Target, a hydrolase: MPSIEFDGDRIDYTVHGDGGSSSCVILLAGFTAPATSWRYQIPSLIQAGHCVIAVDLPGHGTAPAMPHGTTMQTRAELVHVLIEKLDLQGAAIIGGSMGGNTIWSYIDTYGTVRLRAAVVVDQTPRMLNAPEWAYGFYGYDQDAVDTFFADGIPSTGHGTPIWKRGMRLVRLLTAMGRVDRELSSPELALLNDHAKCDWRSTIRSCDLPVLFVAGSDSEFWPSAHAAAAAALAPNGASIVVPRAGHATNMERPHSVNKAVAGFLDSAS

Starting nanobody binder, numbered sequentially along the chain: QLQLVESGGGLVQAGGSLRLSCTASGSGYNLGWFRQGPGKEREFVAVILGRGGNAYYVDSVKGRFTISRDNAKNTLYLQMNSLKSEDTAVYYCAAMEDDVPYFRYWGKGTRVTVSS

Backbone model:
Amino acid sequence: MPSIEFDGDRIDYTVHGDGGSSSCVILLAGFTAPATSWRYQIPSLIQAGHCVIAVDLPGHGTAPAMPHGTTMQTRAELVHVLIEKLDLQGAAIIGGSMGGNTIWSYIDTYGTVRLRAAVVVDQTPRMLNAPEWAYGFYGYDQDAVDTFFADGIPSTGHGTPIWKRGMRLVRLLTAMGRVDRELSSPELALLNDHAKCDWRSTIRSCDLPVLFVAGSDSEFWPSAHAAAAAALAPNGASIVVPRAGHATNMERPHSVNKAVAGFLDSAS
Amino acid sequence: QLQLVESGGGLVQAGGSLRLSCTASGSGYNLGWFRQGPGKEREFVAVILGRGGNAYYVDSVKGRFTISRDNAKNTLYLQMNSLKSEDTAVYYCAAMEDDVPYFRYWGKGTRVTVSS
Repeated sequence: MPSIEFDGDRIDYTVHGDGGSSSCVILLAGFTAPATSWRYQIPSLIQAGHCVIAVDLPGHGTAPAMPHGTTMQTRAELVHVLIEKLDLQGAAIIGGSMGGNTIWSYIDTYGTVRLRAAVVVDQTPRMLNAPEWAYGFYGYDQDAVDTFFADGIPSTGHGTPIWKRGMRLVRLLTAMGRVDRELSSPELALLNDHAKCDWRSTIRSCDLPVLFVAGSDSEFWPSAHAAAAAALAPNGASIVVPRAGHATNMERPHSVNKAVAGFLDSAS
Repeated sequence: QLQLVESGGGLVQAGGSLRLSCTASGSGYNLGWFRQGPGKEREFVAVILGRGGNAYYVDSVKGRFTISRDNAKNTLYLQMNSLKSEDTAVYYCAAMEDDVPYFRYWGKGTRVTVSS
């Protein structure tokens, strides 16, 4: 397992496909999800000619436990170290859930010079709802900002009931493996840091082509969040994947793969 | 707090069959089986959704394994036929509520060893 160490932290990653550095795609999984949650995307990206770098940041997959004090900016720094150590130029970057907002945290600090395109899979840039922003996490508003995620991610009462998901549930369970672990203290702190961030100004300033992907039945936010985020971006596009929840790339991999392949072709 | 107790594990020759059982202390859950082979991550095997019993499987066991449930007894079954050495694992029963896409409750597991 290739790894990179920085200031006592370790990033684990895997490289797939023939690697010209100019064609690489970086995959950032969602909160607590392993890099193998991209298992349905990796073959499609290889077949399209990309070198694929699937990443386990601390607390994910094979990487060590998450250190205390980890923030969204901490994650951005580790992505920067990965990009620098691998000397990546013109990379595309794809993030699911919190991995999507990690892209914005990276761009906010380090800019876009190493990147050619970004894809965000089912992640609103601002989880906190407001009168001018109705695309946040269901039920999460200013009155609850300090308590809503205090014990983890609450149920929202939205999304497709489990008994109706059929094979998309099987695909999700196959890709995620075990999903019922208790959050550590630093993981909970990171969740609460993420929940307070607002990436809309970073999106407005981003000169890259960006694709925002939403599941139509996301458990966490209205699918209109993708179009709303795309409208902020100078070069933004969006798609809503029918009958897909928050784990959009795992539940409906064919639709996501088709959209991503077309987007990356046009952005090359 | 839902309790899940697996049984029926053991040693079996390749090509053989084995039936696992899992008794749940309550009702109203979606039930499934996971397994963890030596040196491997825990992986999904099969799930039975809803009271109607729609069954779904990982590709590597399709046609060989059958999941079923007896709602009156709160018992989940896994019939494993045409066993292969790669089926050697600890098998875990798991339960999921209707409104969350993850298994919250887990049994302690039952060991299955497939000898060549």

All structures and binding outcomes below were predicted by computation rather than measured.

## Mutant 1: Y56V

With Y56V, predicted affinity fell sharply relative to the starting design. Binder Tyr56 had rested against target Gly166 and Val170, whereas the valine mutant could not be placed reliably on the target. Valine was probably too short to cover the same surface as the aromatic ring.

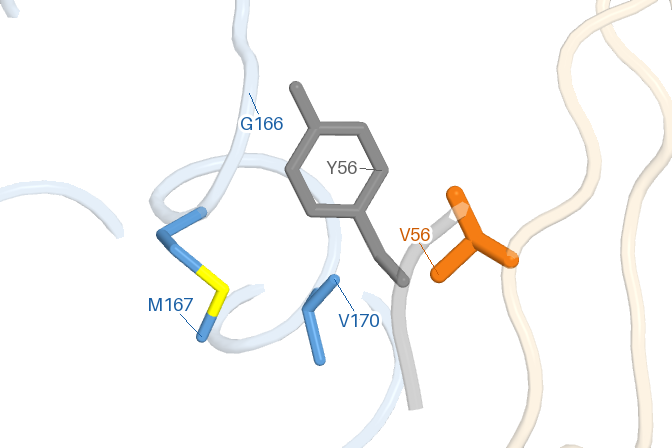
Y56V beside target Gly166, Met167 and Val170, with the old side chain in gray, the new one in orange and target residues in blue. Here and below, any dashes link polar atoms that lie close in one sampled model; the description keeps to bonds found in a majority of the models.

## Mutant 2: G28D

For G28D, predicted binding stayed about level, and the replacement was not kept. Neither glycine nor aspartate at this position in the binder's first complementarity-determining region (CDR1) made a persistent target contact, which may explain why the added charge mattered little.

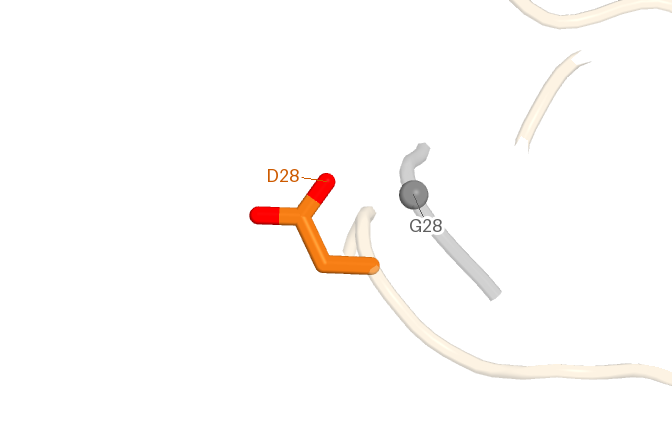
G28D, with no target residue near enough to be drawn.

## Mutant 3: D98Y

After D98Y, the modelled interface was less stable than at the start. Binder Asp98, in CDR3, had formed a backbone-to-backbone hydrogen bond with target Ile162 and packed against Trp163. Tyrosine kept the tryptophan contact but lost the hydrogen bond, perhaps because its bulk displaced the loop.

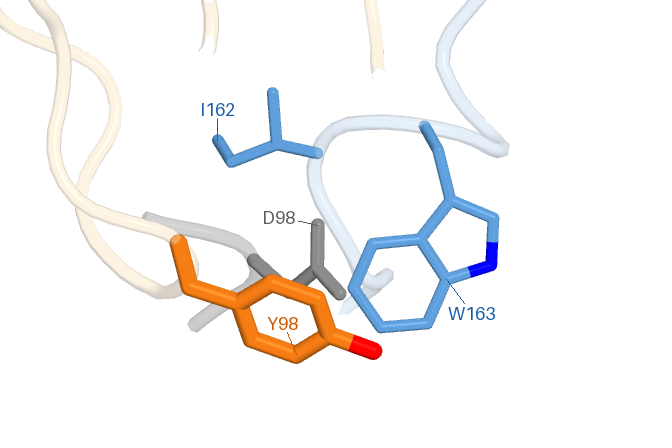
D98Y with target Ile162 and Trp163.

## Mutant 4: D98T

With D98T, predicted association deteriorated relative to the starting design. Threonine only grazed target Ile162, retaining neither the backbone hydrogen bond nor the packing against Trp163. A side-chain change thus appeared able to disturb a bond made by the main chain.

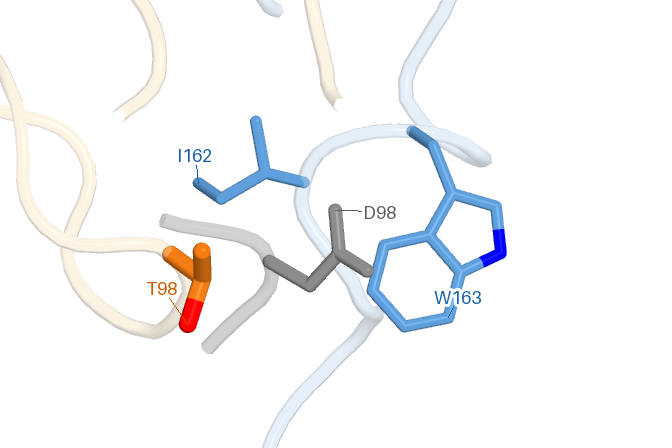
D98T with target Ile162 and Trp163.

## Mutant 5: Y102E

The predicted outcome of Y102E was a large loss in engagement of the target. Binder Tyr102 had only brushed target Asp180, yet the mutant yielded no dependable model of the complex. Repulsion between glutamate and Asp180 was possible, but so slight a contact did not explain the size of the loss.

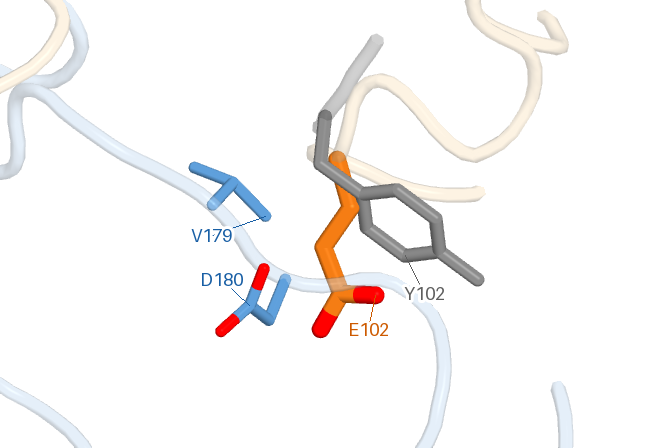
Y102E with target Val179 and Asp180.

## Mutant 6: D98I

D98I made essentially no difference to computed complex formation, and the starting design was retained. Isoleucine lost the backbone hydrogen bond and the contact with target Trp163, and only skimmed Ile162. However, binder Pro101 now packed against target Ile162, which may have supplied compensation not seen with tyrosine or threonine.

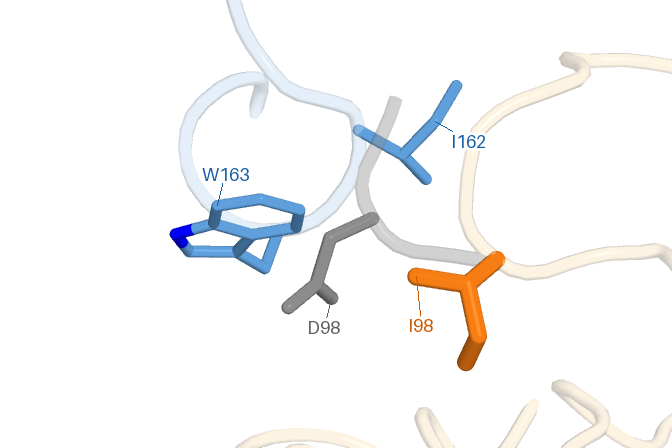
D98I with target Ile162 and Trp163.

## Mutant 7: N30M

N30M greatly decreased predicted affinity relative to the starting design. Binder Asn30, in CDR1, had made marginal contact with target Ile162, and with methionine no binding mode could be assigned with confidence. The longer side chain may have lacked room, although the contacts did not establish a cause.

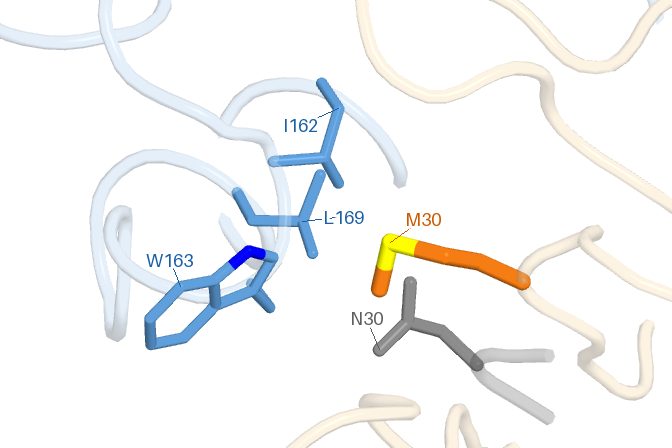
N30M with target Ile162, Trp163 and Leu169.

## Mutant 8: F103L

For F103L, predicted binding was lower than for the starting design. Leucine preserved the contact between binder Phe103 and target Leu173, and binder Phe34 and Met96 also came to lie against that residue. These added nonpolar contacts brought no net benefit and left the decline unexplained.

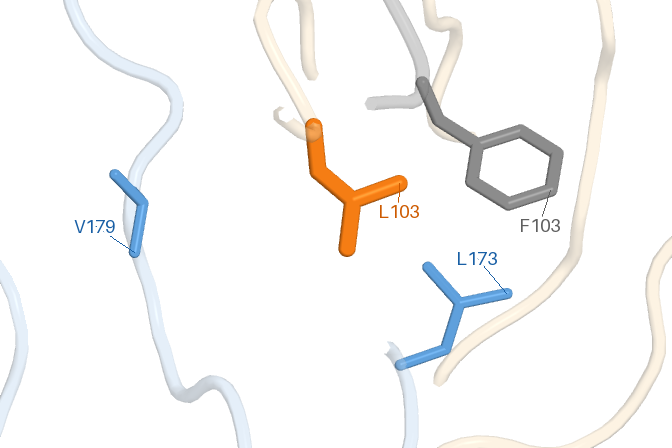
F103L with target Leu173 and Val179.

## Mutant 9: F103H

After F103H, the interface was predicted to be more stable, and this mutant became the best design so far. Where phenylalanine had met target Leu173, histidine lay against Ile153 and Arg181. Binder Asn30 and Pro101 gained packing with target Ile162, and binder Val100 with target Ser155, while binder Asp98 lost its contact with target Trp163. The smaller, more polar ring may have suited the surroundings of Arg181 and allowed CDR3 to settle differently.

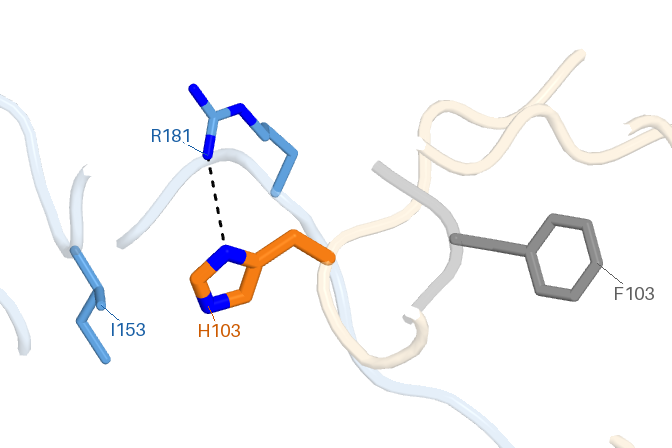
F103H with target Ile153 and Arg181, the earlier binder superimposed on the new pose.

## Mutant 10: Y105D

With Y105D added to the F103H design, predicted association deteriorated severely. Binder Tyr105 had lain against target Arg181, and the aspartate mutant had no reliable placement. Although aspartate could in principle pair with arginine, the broad face of the ring seemed more useful here than a complementary charge.

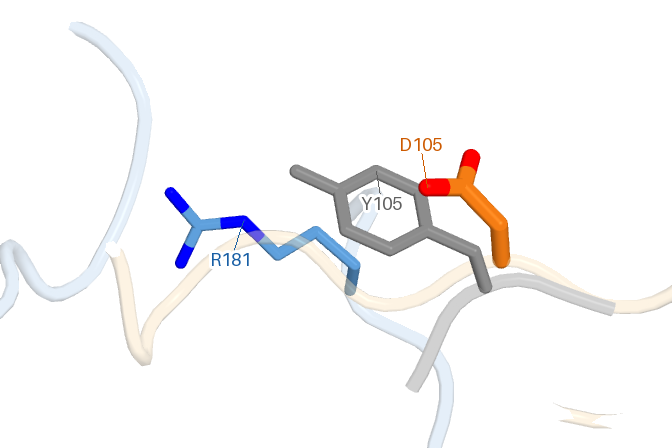
Y105D with target Arg181, the mutant superimposed on the earlier design's pose.

## Mutant 11: R104Y

The outcome of R104Y was a large loss in predicted engagement compared with the F103H design. Binder Arg104 had hydrogen-bonded to the backbone of target Gly177 and shared a main-chain hydrogen bond with Arg181. Tyrosine instead packed against target Leu173 and Met176. Binder Met96 gained contact with target Ile162, but binder Trp106 lost its hydrogen bond to the backbone of target Val179. The new nonpolar packing apparently could not replace these polar links.

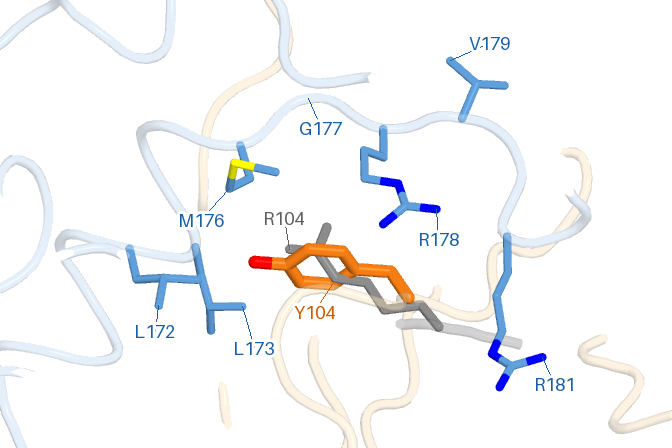
R104Y with target Leu173, Met176, Gly177, Val179 and Arg181.

## Mutant 12: R104Q

R104Q strongly impaired computed complex formation relative to the F103H design. No trustworthy complex emerged to compare with the hydrogen bonds that arginine had made to target Gly177 and Arg181. Glutamine can donate hydrogen bonds, but probably lacked the necessary reach or charge.

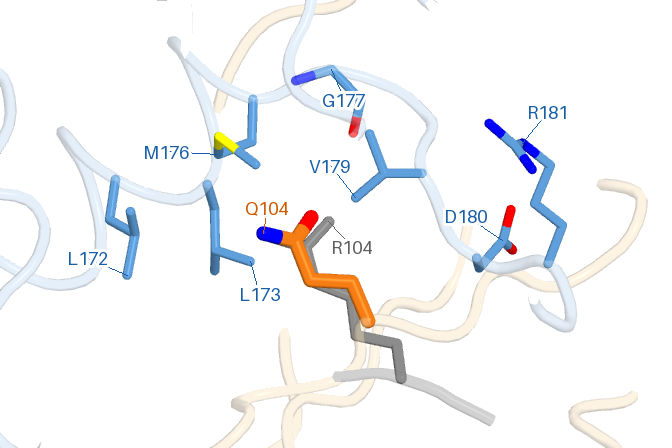
R104Q with target Gly177, Val179, Asp180 and Arg181.

## Mutant 13: Y102F

Y102F increased predicted affinity and was carried forward with F103H as the best design so far. In the F103H design, binder Tyr102 had acquired new neighbours, packing against target Leu172, Phe220, His246 and Ala247 and hydrogen-bonding to Glu219. Phenylalanine gave up Glu219 and Ala247, kept the other three and added Met176. Binder Arg104 gained a main-chain hydrogen bond with target Val179, while binder Trp106 lost its bond to that residue and binder Leu49 lost contact with target Leu169. Removing the hydroxyl may have let the ring sit better in this largely nonpolar site.

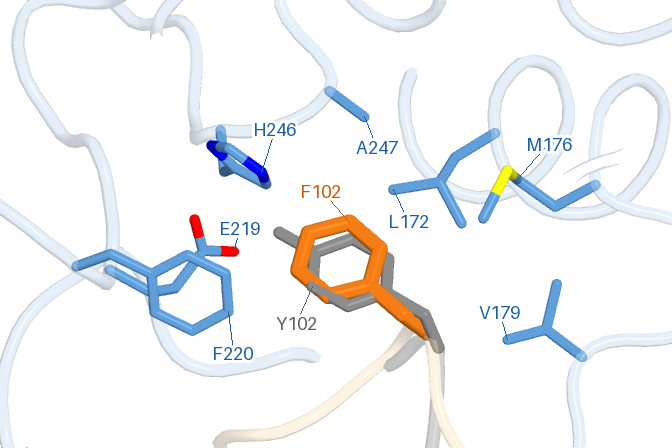
Y102F with target Leu172, Met176, Glu219, Phe220, His246 and Ala247.

## Mutant 14: R104H

For R104H, predicted binding was far lower than for the F103H/Y102F design. Binder Arg104 had been hydrogen-bonded to the target backbone at Gly177, Val179 and Arg181, whereas the histidine mutant could not be positioned with confidence. A short, mostly neutral ring was presumably a poor substitute for the long, charged side chain.

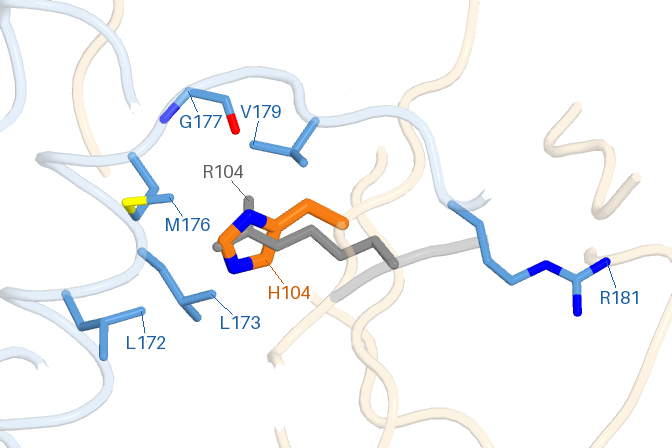
R104H with target Met176, Gly177, Val179 and Arg181.

## Mutant 15: R104Q

After R104Q, this time in the F103H/Y102F design, the interface was again predicted to be much less stable. The arrangement linking arginine to target Gly177, Val179 and Arg181 gave way to an uncertain placement. Phenylalanine at binder position 102 had evidently not relieved the dependence on arginine.

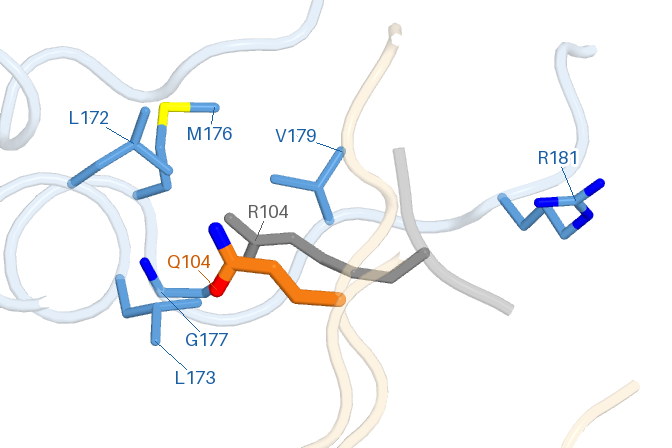
R104Q with target Met176, Gly177, Val179 and Arg181.

## Mutant 16: F102V

With F102V, predicted association fell far below that of the best design so far. Binder Phe102 had nestled among target Leu172, Met176, Phe220 and His246, but valine scarcely reached Leu172. New packing between binder Met96 and target Ile162 did not compensate. The site seemed to require the size and shape of a ring as well as hydrophobicity.

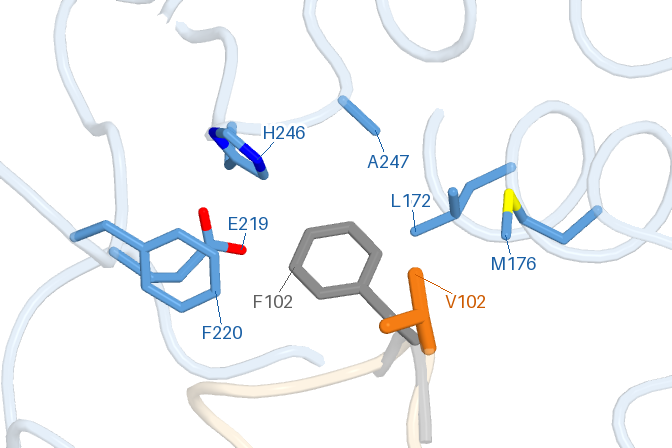
F102V with target Leu172, Met176, Phe220 and His246.

## Mutant 17: R104D

The predicted outcome of R104D was a large loss in engagement relative to the best design so far. The binder adopted a different pose, in which aspartate lay against target Met167 and formed a salt bridge with Arg171. This pairing apparently could not make up for the hydrogen bonds lost at target Gly177, Val179 and Arg181.

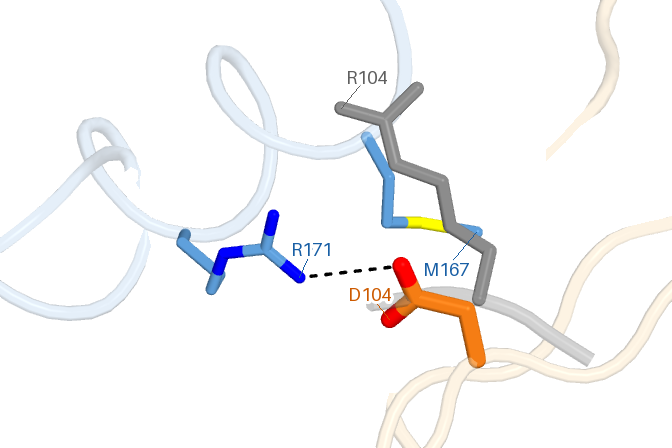
R104D with target Met167 and Arg171, the earlier binder superimposed on the new pose.

## Final design and target preferences

The best design overall carried F103H and Y102F. It was predicted to bind far better than the starting nanobody, and its interface was modelled with confidence.

Final sequence: QLQLVESGGGLVQAGGSLRLSCTASGSGYNLGWFRQGPGKEREFVAVILGRGGNAYYVDSVKGRFTISRDNAKNTLYLQMNSLKSEDTAVYYCAAMEDDVPFHRYWGKGTRVTVSS

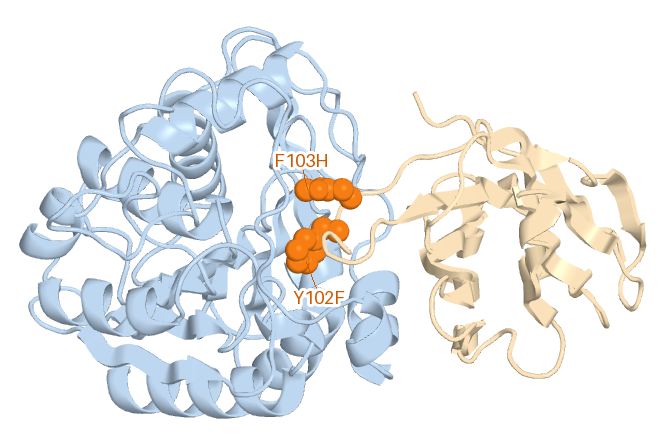
The whole final complex, with the target in pale blue, the binder in pale orange and the side chains changed by Y102F and F103H as orange spheres.

The predictions favored an interface centred on binder positions 102 to 106. Position 102 did best with a nonpolar aromatic ring against target Leu172, Met176, Phe220 and His246. Position 103 preferred histidine, which finally lay against target Val179 and Arg181, over phenylalanine or leucine. Position 104 called for arginine, hydrogen-bonded to the target backbone at Gly177, Val179 and Arg181, and position 105 for tyrosine against Arg181. Binder Trp106 engaged target Arg178 and Asp180, and binder Glu97 formed a salt bridge with target Arg181, although neither was varied.

Elsewhere, the models favored a large ring at binder position 56 over target Gly166, Met167 and Val170. They also favored a hold on target Ile162, supplied by the backbone of binder Asp98 and by packing from Asn30 and Pro101. At position 98, isoleucine was tolerated in the starting design, but tyrosine and threonine were not.

The predictions argued against replacing binder Arg104, shrinking the rings at 56 or 102 to valine, placing acidic residues at 102 or 105, and introducing methionine at 30.